Redesigning a nanobody against an HPt domain-containing protein

Target, an HPt domain-containing protein from Desulfovibrionaceae (possibly a single domain of it): MLRDISRRYFADEFELNEPDVEELIQEALTTLAKGIEKLEQCFDQGHEAAELKEIAHALKGNLLNMGLPDQAQKALDVEDELEQDRELARSHFLALKRELENF

Starting nanobody binder, numbered sequentially along its chain: QVQLVESGGGLVQAGGSLRLSCAASGFLFDFGVSAWYRQAPGKEREWVAAIAWFAGFIRYADSVKGRFTISRDNAKNTVYLQMNSLKPEDTAVYYCNVRRLTLSREIEEYWGQGTQVTVSA

Predicted complex (target, then binder):
């Protein structure tokens, strides 16, 4: 489901052939996985909210770049929650992480 | 209000080099894909190169591979096109383009006004 949405976005908006679309998806997934891992590590290590927000902001951008606005909204929600309710932000981040593992 | 301004065009002899810049205002290059297009007289606008925000994706049209390099500098909010080994067939108006998907599912697209590149034999 998410992979098909992202594939269609890349094909439609950049007029790429299927091999280039597939390569772009793989590069985007690699970047996304690194951002997810970094955010999880920083949560676990108790880093400050400002640093967590920067990483969540980058995840939002990555997800928009992949044509996934629903998932990008969830990353924005995490970004917005970090100053007010860190535990809620972490819970929503972990739910987003699980959703993206089924990509 | 988003504006894209190209600069760096000019007249150069074949084999020479130019570096184009696309500076953005009202927009940060932390989202979306930046691209260069060109349009020669009497021709349709054609894609030249693209660079994605996530830095791992860079693509070139076959006609410019090995001669042109796209890059970005987030601190200056600027995208570059380094053009080497220029040929007369590279003569065109070069346009900077940015596309991004919004959270409201809309595609935002912005174009610069263009910069002329003329390559003499």

Nothing here was measured; every structure and outcome is a computed prediction.

Candidate 1. Variant p.Phe54Tyr + p.Arg99Gly had far lower predicted affinity than the incumbent, the best design so far, which was then the starting sequence. Binder Phe54 in CDR2 had rested against target Leu24, Ala28 and Asn65, and Arg99 in CDR3 had formed a salt bridge with target Glu13. The variant could not be placed reliably, so the lost charge pair and the added hydroxyl were only possible causes.

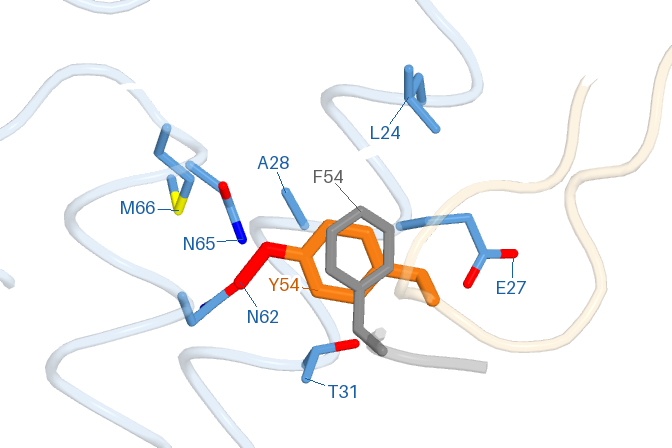
Binder p.Phe54Tyr near target Leu24, Ala28 and Asn65, with the old side chain gray, the new one orange and target residues blue. Only one of the repeated predictions is pictured each time, with dashes for its possible hydrogen bonds; the description keeps to bonds found in a majority of the models.

Candidate 2. Predicted binding with p.Phe31Met + p.Phe54Asn + p.Leu101Val + p.Arg105Lys held about steady, and the incumbent stayed. Binder positions 31 (CDR1) and 54 gave up aromatic packing for glancing contacts. In CDR3, Val101 kept leucine's seat on target Tyr9, Leu64, Gly67 and Pro69, adding a backbone hydrogen bond to Tyr9, while Lys105 preserved the salt bridge to target Asp70. Neither phenylalanine appeared indispensable.

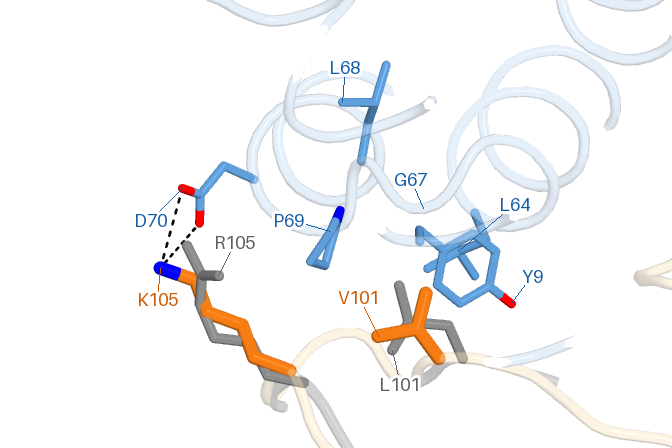
Binder p.Leu101Val + p.Arg105Lys near target Tyr9, Pro69 and Asp70.

Candidate 3. The p.Arg99Asn + p.Leu103Phe variant was predicted to bind far less tightly than the incumbent. It removed the charge facing target Glu13 and enlarged a CDR3 leucine that had lain against target Leu64, Ala72 and Gln73. No trustworthy arrangement emerged. A second setback involving binder Arg99 suggested that it mattered, without isolating it.

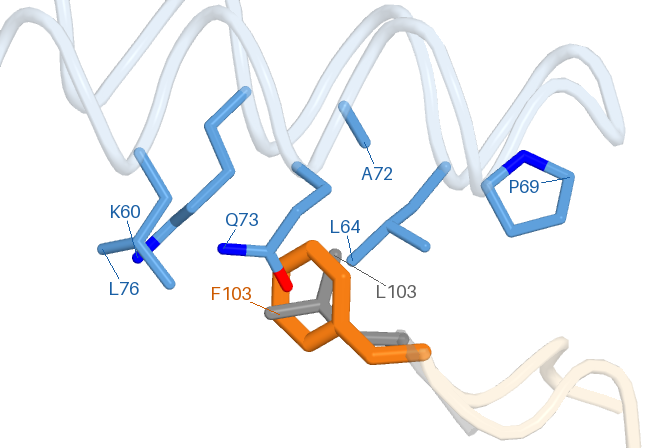
Binder p.Leu103Phe near target Leu64, Ala72 and Gln73.

Candidate 4. Variant p.Ala55Val + p.Leu103Val had computed affinity similar to the incumbent's and was not kept. In CDR2, Val55 reached target Glu27, where alanine had made no lasting contact. Binder Val103 retained target Leu64 and Ala72 and exchanged Gln73 for Lys60, so a smaller aliphatic side chain seemed acceptable there.

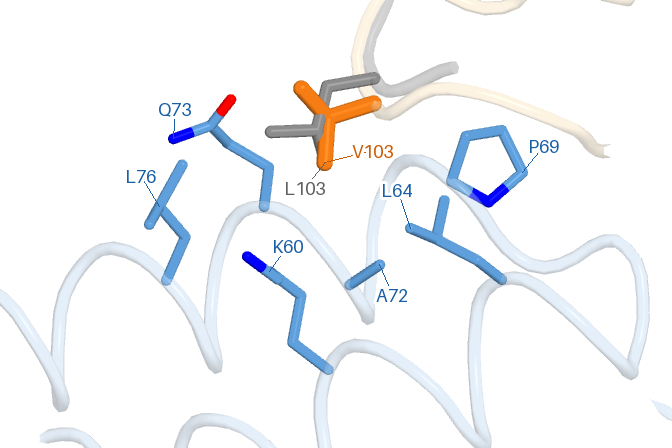
Binder p.Leu103Val near target Lys60, Leu64 and Ala72.

Candidate 5. The predicted verdict on p.Asp30His + p.Thr102Leu was little difference in binding, leaving the incumbent in place. Binder Asp30 had hydrogen-bonded to target His57, whereas His30 only brushed target Asn65. Binder position 102 stayed peripheral. A new hydrogen bond from binder Arg99 to the backbone of target Glu13 may have offset the loss.

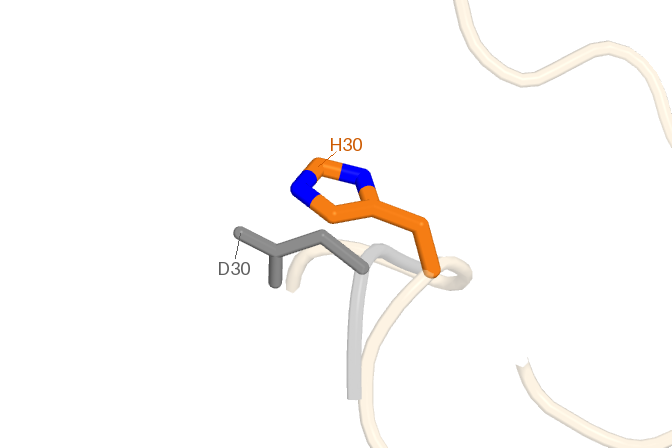
Binder p.Asp30His, with the old binder laid onto the new pose and no target residue near enough to draw.

Candidate 6. The complex with the p.Phe57Leu + p.Leu101Asn variant was predicted to be far weaker than the incumbent's. Phe57 in CDR2 had covered target Leu16 and Leu24, and binder Leu101 had occupied the largely nonpolar patch around target Tyr9 and Pro69. Burying a polar amide there was plausibly costly, though no dependable model was available to show it.

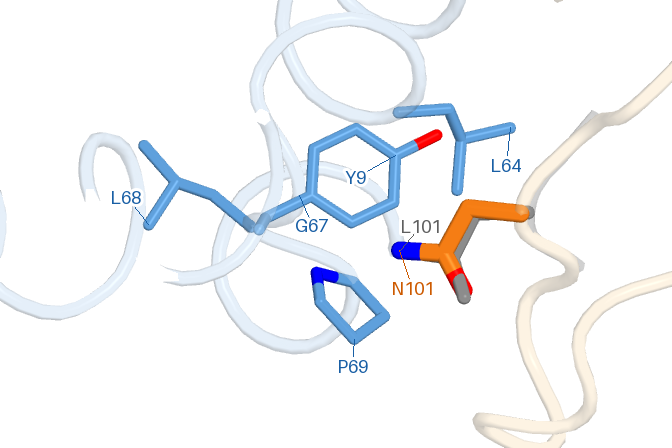
Binder p.Leu101Asn near target Tyr9, Leu64 and Pro69.

Candidate 7. Variant p.Trp53Glu + p.Arg105Leu fell far below the incumbent in predicted affinity. Trp53 in CDR2 had leaned on target Asn62, and binder Arg105 had met target Pro69 and paired with Asp70. Both changes made the binder more negative against an acid-rich surface, a possible explanation that the uncertain placement left unconfirmed.

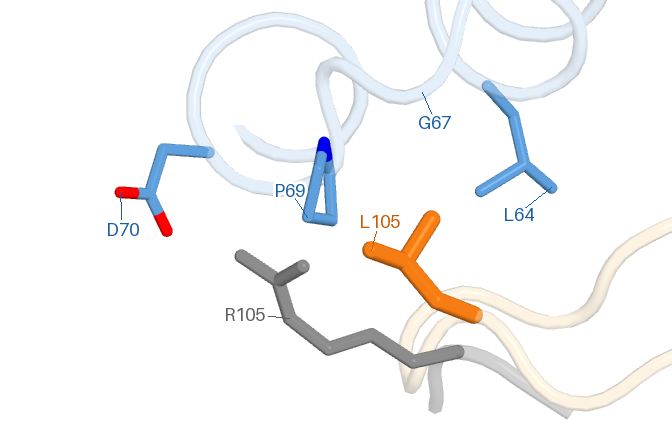
Binder p.Arg105Leu near target Pro69 and Asp70.

Candidate 8. Modelled binding worsened with p.Gly32Asn + p.Phe57Leu. Gly32 in CDR1 had made a backbone hydrogen bond to target Asn65, which its replacement merely grazed. Binder Leu57 still met target Leu16 and Leu24 but lost a backbone hydrogen bond to Glu27. Glycine may have allowed a loop shape that asparagine disfavored, although either change could have been responsible.

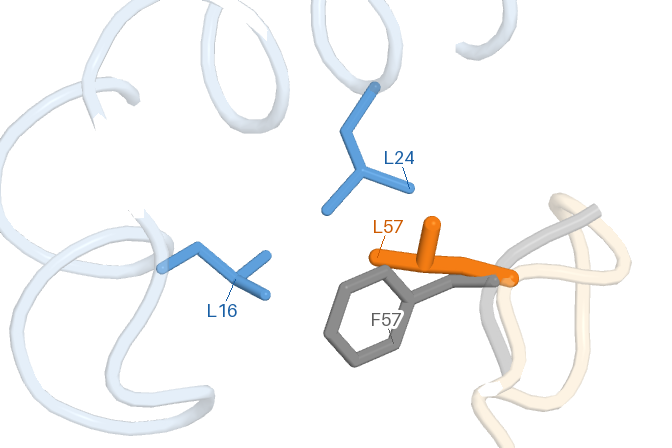
Binder p.Phe57Leu near target Leu16 and Leu24, with the old binder laid onto the new pose.

Candidate 9. The p.Val33Leu + p.Ala52Ile + p.Trp53Ile + p.Gly56Asn variant was predicted to bind more tightly and became the incumbent. Binder Leu33 stayed on target Phe14, and Ile52 in CDR2 reached target Phe14 and Leu24, which alanine had not engaged. Binder Ile53 and Asn56 made no persistent contact. Fuller hydrophobic cover plausibly outweighed the loss of the tryptophan's contact and of some packing elsewhere, but no change was tested alone.

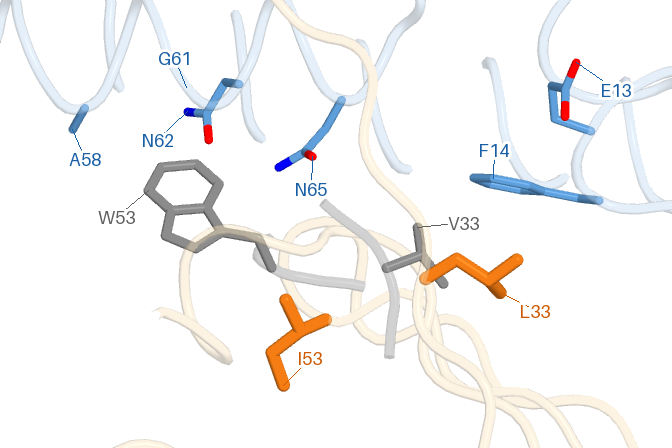
Binder p.Val33Leu + p.Trp53Ile near target Phe14, Asn62 and Asn65.

Candidate 10. Variant p.Phe54Pro + p.Arg59Leu + p.Leu101Ile + p.Arg105Leu had far lower expected affinity than the incumbent. Leucines could not reproduce the salt bridges from Arg59 in CDR2 to target Asp20 and Glu23, or from binder Arg105 to target Asp70. Proline may also have disturbed the backbone that hydrogen-bonded to target Thr31. No reliable structure was obtained to separate these effects.

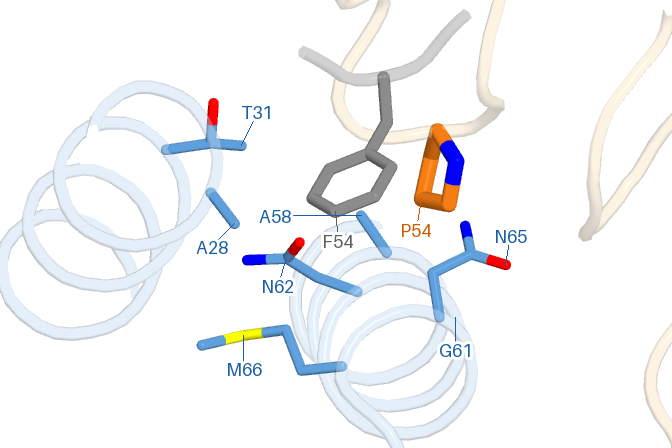
Binder p.Phe54Pro near target Ala28, Thr31 and Asn65.

Candidate 11. Predicted binding worsened sharply with p.Phe57Leu + p.Leu103Phe. Binder Phe57 had spanned target Leu16, Asp20, Glu23 and Leu24, while leucine reached only Leu24 and Glu27. Binder Phe103 added target Lys60 and Leu76 to its predecessor's partners, so wider contact was no guarantee of improvement. Both changes had appeared in earlier setbacks, and the blame could not be divided.

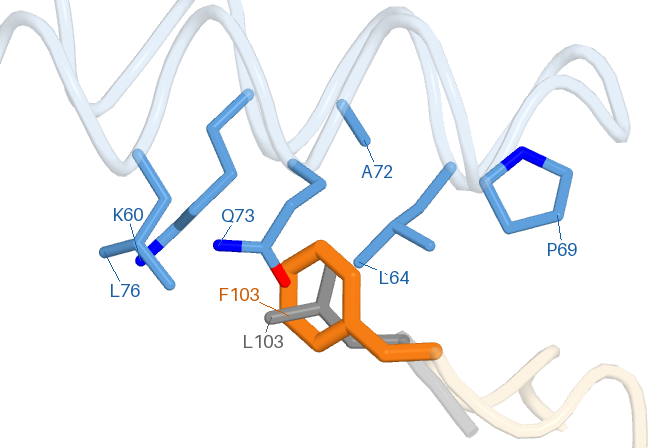
Binder p.Leu103Phe near target Lys60, Leu64 and Leu76.

Candidate 12. The complex with the p.Leu28Ile + p.Phe31Tyr variant was computed to be tighter, and both changes were carried forward. Binder position 28 had no stable contact before or after. In the incumbent, Phe31 had only skimmed target Asn65, whereas tyrosine lay across target Gly61, Leu64 and Asn65. Binder Asp30 also regained its hydrogen bond to target His57. Tyrosine was the likelier contributor, perhaps because a helical glycine leaves room for a flat ring.

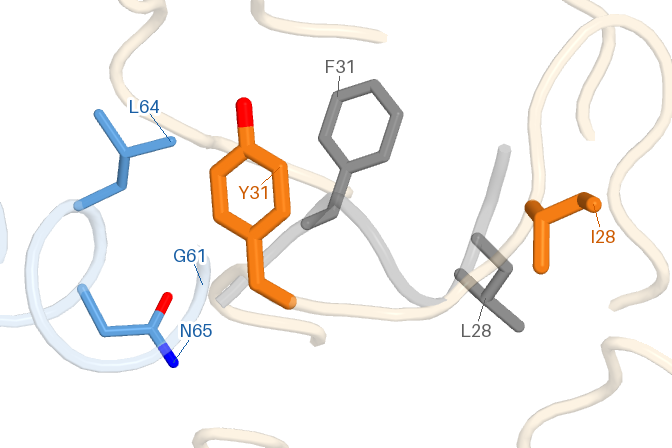
Binder p.Leu28Ile + p.Phe31Tyr with target Gly61, Leu64 and Asn65, the old binder laid onto the new pose.

Candidate 13. Variant p.Tyr31Arg + p.Leu33Val + p.Ile52Gln + p.Ile53Leu had lower predicted affinity than the incumbent. Binder Arg31 scarcely met the surface tyrosine had covered, and the bond to target His57 disappeared. Binder Gln52 still touched target Phe14 and Leu24, but set a polar group against nonpolar partners. These two changes seemed likelier causes than the conservative ones accompanying them.

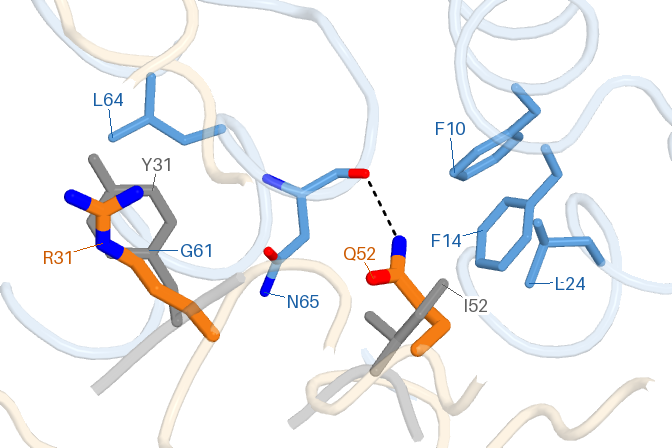
Binder p.Tyr31Arg + p.Ile52Gln near target Phe14, Leu24, Leu64 and Asn65.

Candidate 14. Computed binding was roughly level with p.Ala55Gly + p.Ile107Val, and neither change was adopted. Binder position 55 remained in faint contact with target Glu27 and Thr31, and Val107 in CDR3 sat against target Glu13 as isoleucine had. The trimmed methyl groups apparently contributed little.

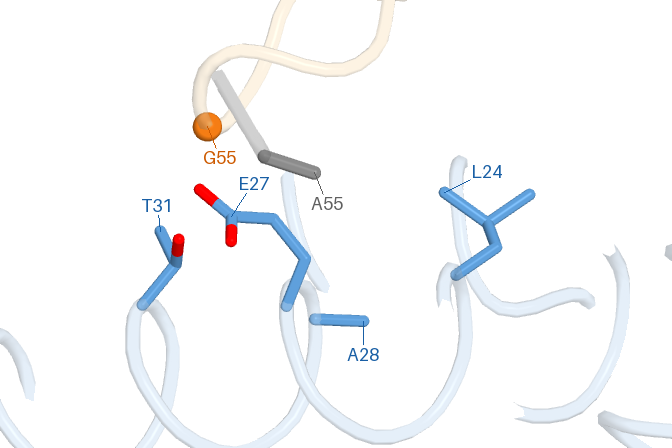
Binder p.Ala55Gly near target Glu27 and Thr31.

Candidate 15. The p.Phe54Gly + p.Ala55Val variant was predicted to bind more tightly and replaced the incumbent. Binder Phe54 had contacted target Gly61 and Asn62 and made a backbone hydrogen bond to Thr31; glycine kept only fleeting contacts. Binder Val55 settled against target Glu27, as it had without net benefit in candidate 4. The contacts did not explain the gain, though a more flexible loop might have accommodated valine better.

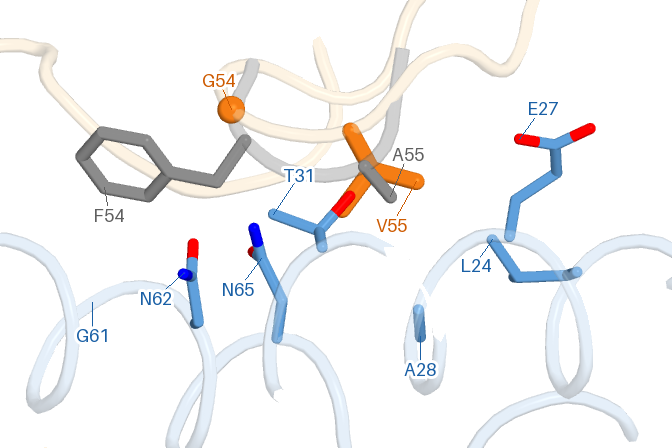
Binder p.Phe54Gly + p.Ala55Val near target Glu27, Thr31 and Asn62.

Candidate 16. Variant p.Leu33Thr + p.Phe57Tyr had about the same modelled affinity as the incumbent, which stayed. Binder Thr33 held on to target Phe14, while Tyr57 kept only target Leu24 among phenylalanine's partners. Other contacts shifted, with binder Val55 gaining target Ala28, which may have compensated for the ring's narrower reach.

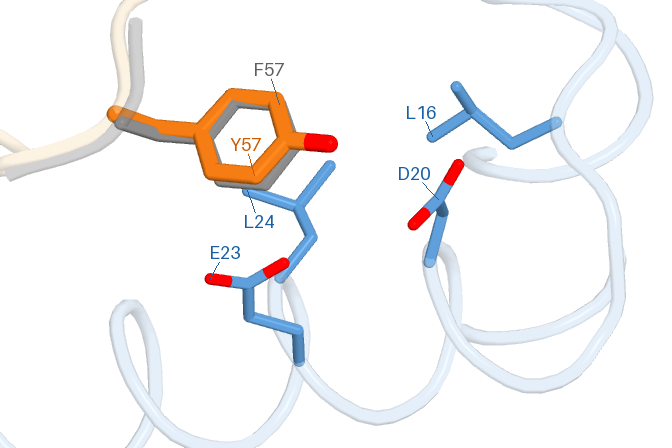
Binder p.Phe57Tyr near target Leu16, Asp20, Glu23 and Leu24.

Candidate 17. The predicted verdict on p.Tyr31Asp + p.Asn56Ser was much weaker binding. Binder Asp31 still met target Gly61 and Leu64 but lost Asn65, and binder position 56 went on grazing target Glu27. So small a shift in contacts hardly explained the drop. The likelier cost was stripping water from a carboxylate against a nonpolar surface.

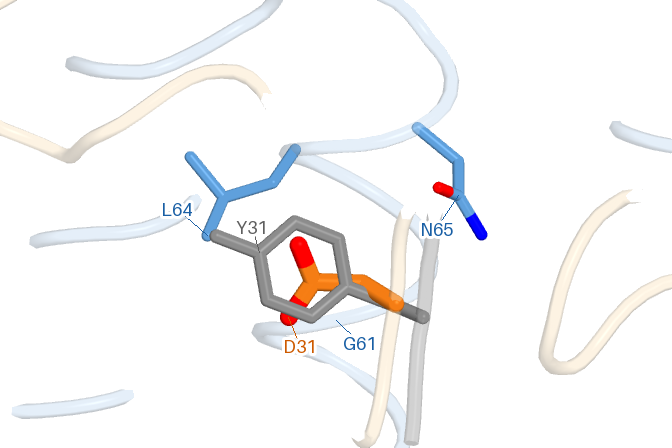
Binder p.Tyr31Asp near target Gly61, Leu64 and Asn65.

Candidate 18. The complex with the p.Phe57Lys + p.Leu101Ile variant was predicted to be far looser than the incumbent's. Binder Lys57 formed salt bridges with target Glu23 and Glu27 but left Leu16 and Asp20, and binder Ile101 lost target Gly67. The new charge pairs may have been a poor substitute for the ring, although isoleucine's different branching could also have hurt.

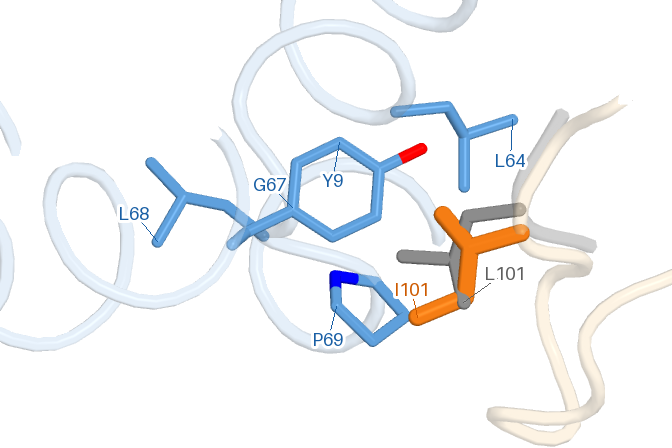
Binder p.Leu101Ile near target Tyr9, Leu64, Gly67 and Pro69.

The best design overall was candidate 15, which combined its own changes with those of candidates 9 and 12. It had a confidently modelled interface and was predicted to bind far better than the start.

Final binder: QVQLVESGGGLVQAGGSLRLSCAASGFIFDYGLSAWYRQAPGKEREWVAAIIIGVNFIRYADSVKGRFTISRDNAKNTVYLQMNSLKPEDTAVYYCNVRRLTLSREIEEYWGQGTQVTVSA

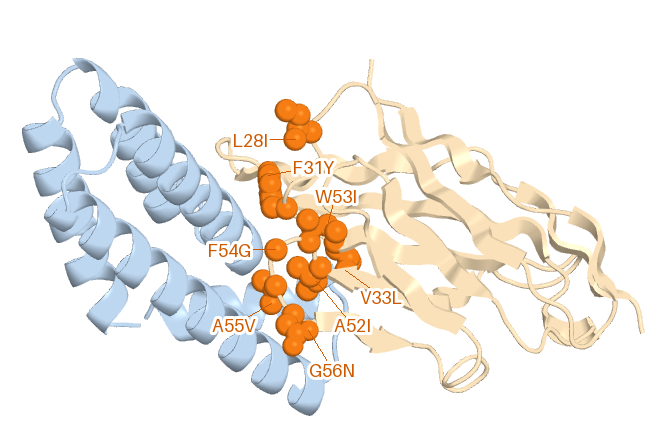
The whole final complex, with the target pale blue, the binder pale orange and side chains that differ from the start as orange spheres.

The predictions favored nonpolar packing flanked by positive charges, with the caution that every change was tested alongside others. In CDR1 and CDR2 they favored Tyr31 over target Gly61, Leu64 and Asn65, Gly32 bonded through its backbone to target Asn65, aliphatic Leu33 and Ile52 around target Phe14, and an aromatic ring at 57 over target Leu24. Binder Gly54 and Val55 did well as a pair. In CDR3, leucine or valine suited 101 and 103, around target Leu64. Basic residues at binder 59, 99 and 105 faced target Asp20 and Glu23, Glu13, and Asp70 respectively, and lysine could serve at 105.

The predictions disfavored every candidate that removed one of those charges. They also went against binders with a charge at 31, asparagine at 32, glutamine at 52, leucine or lysine at 57, asparagine or isoleucine at 101, or phenylalanine at 103.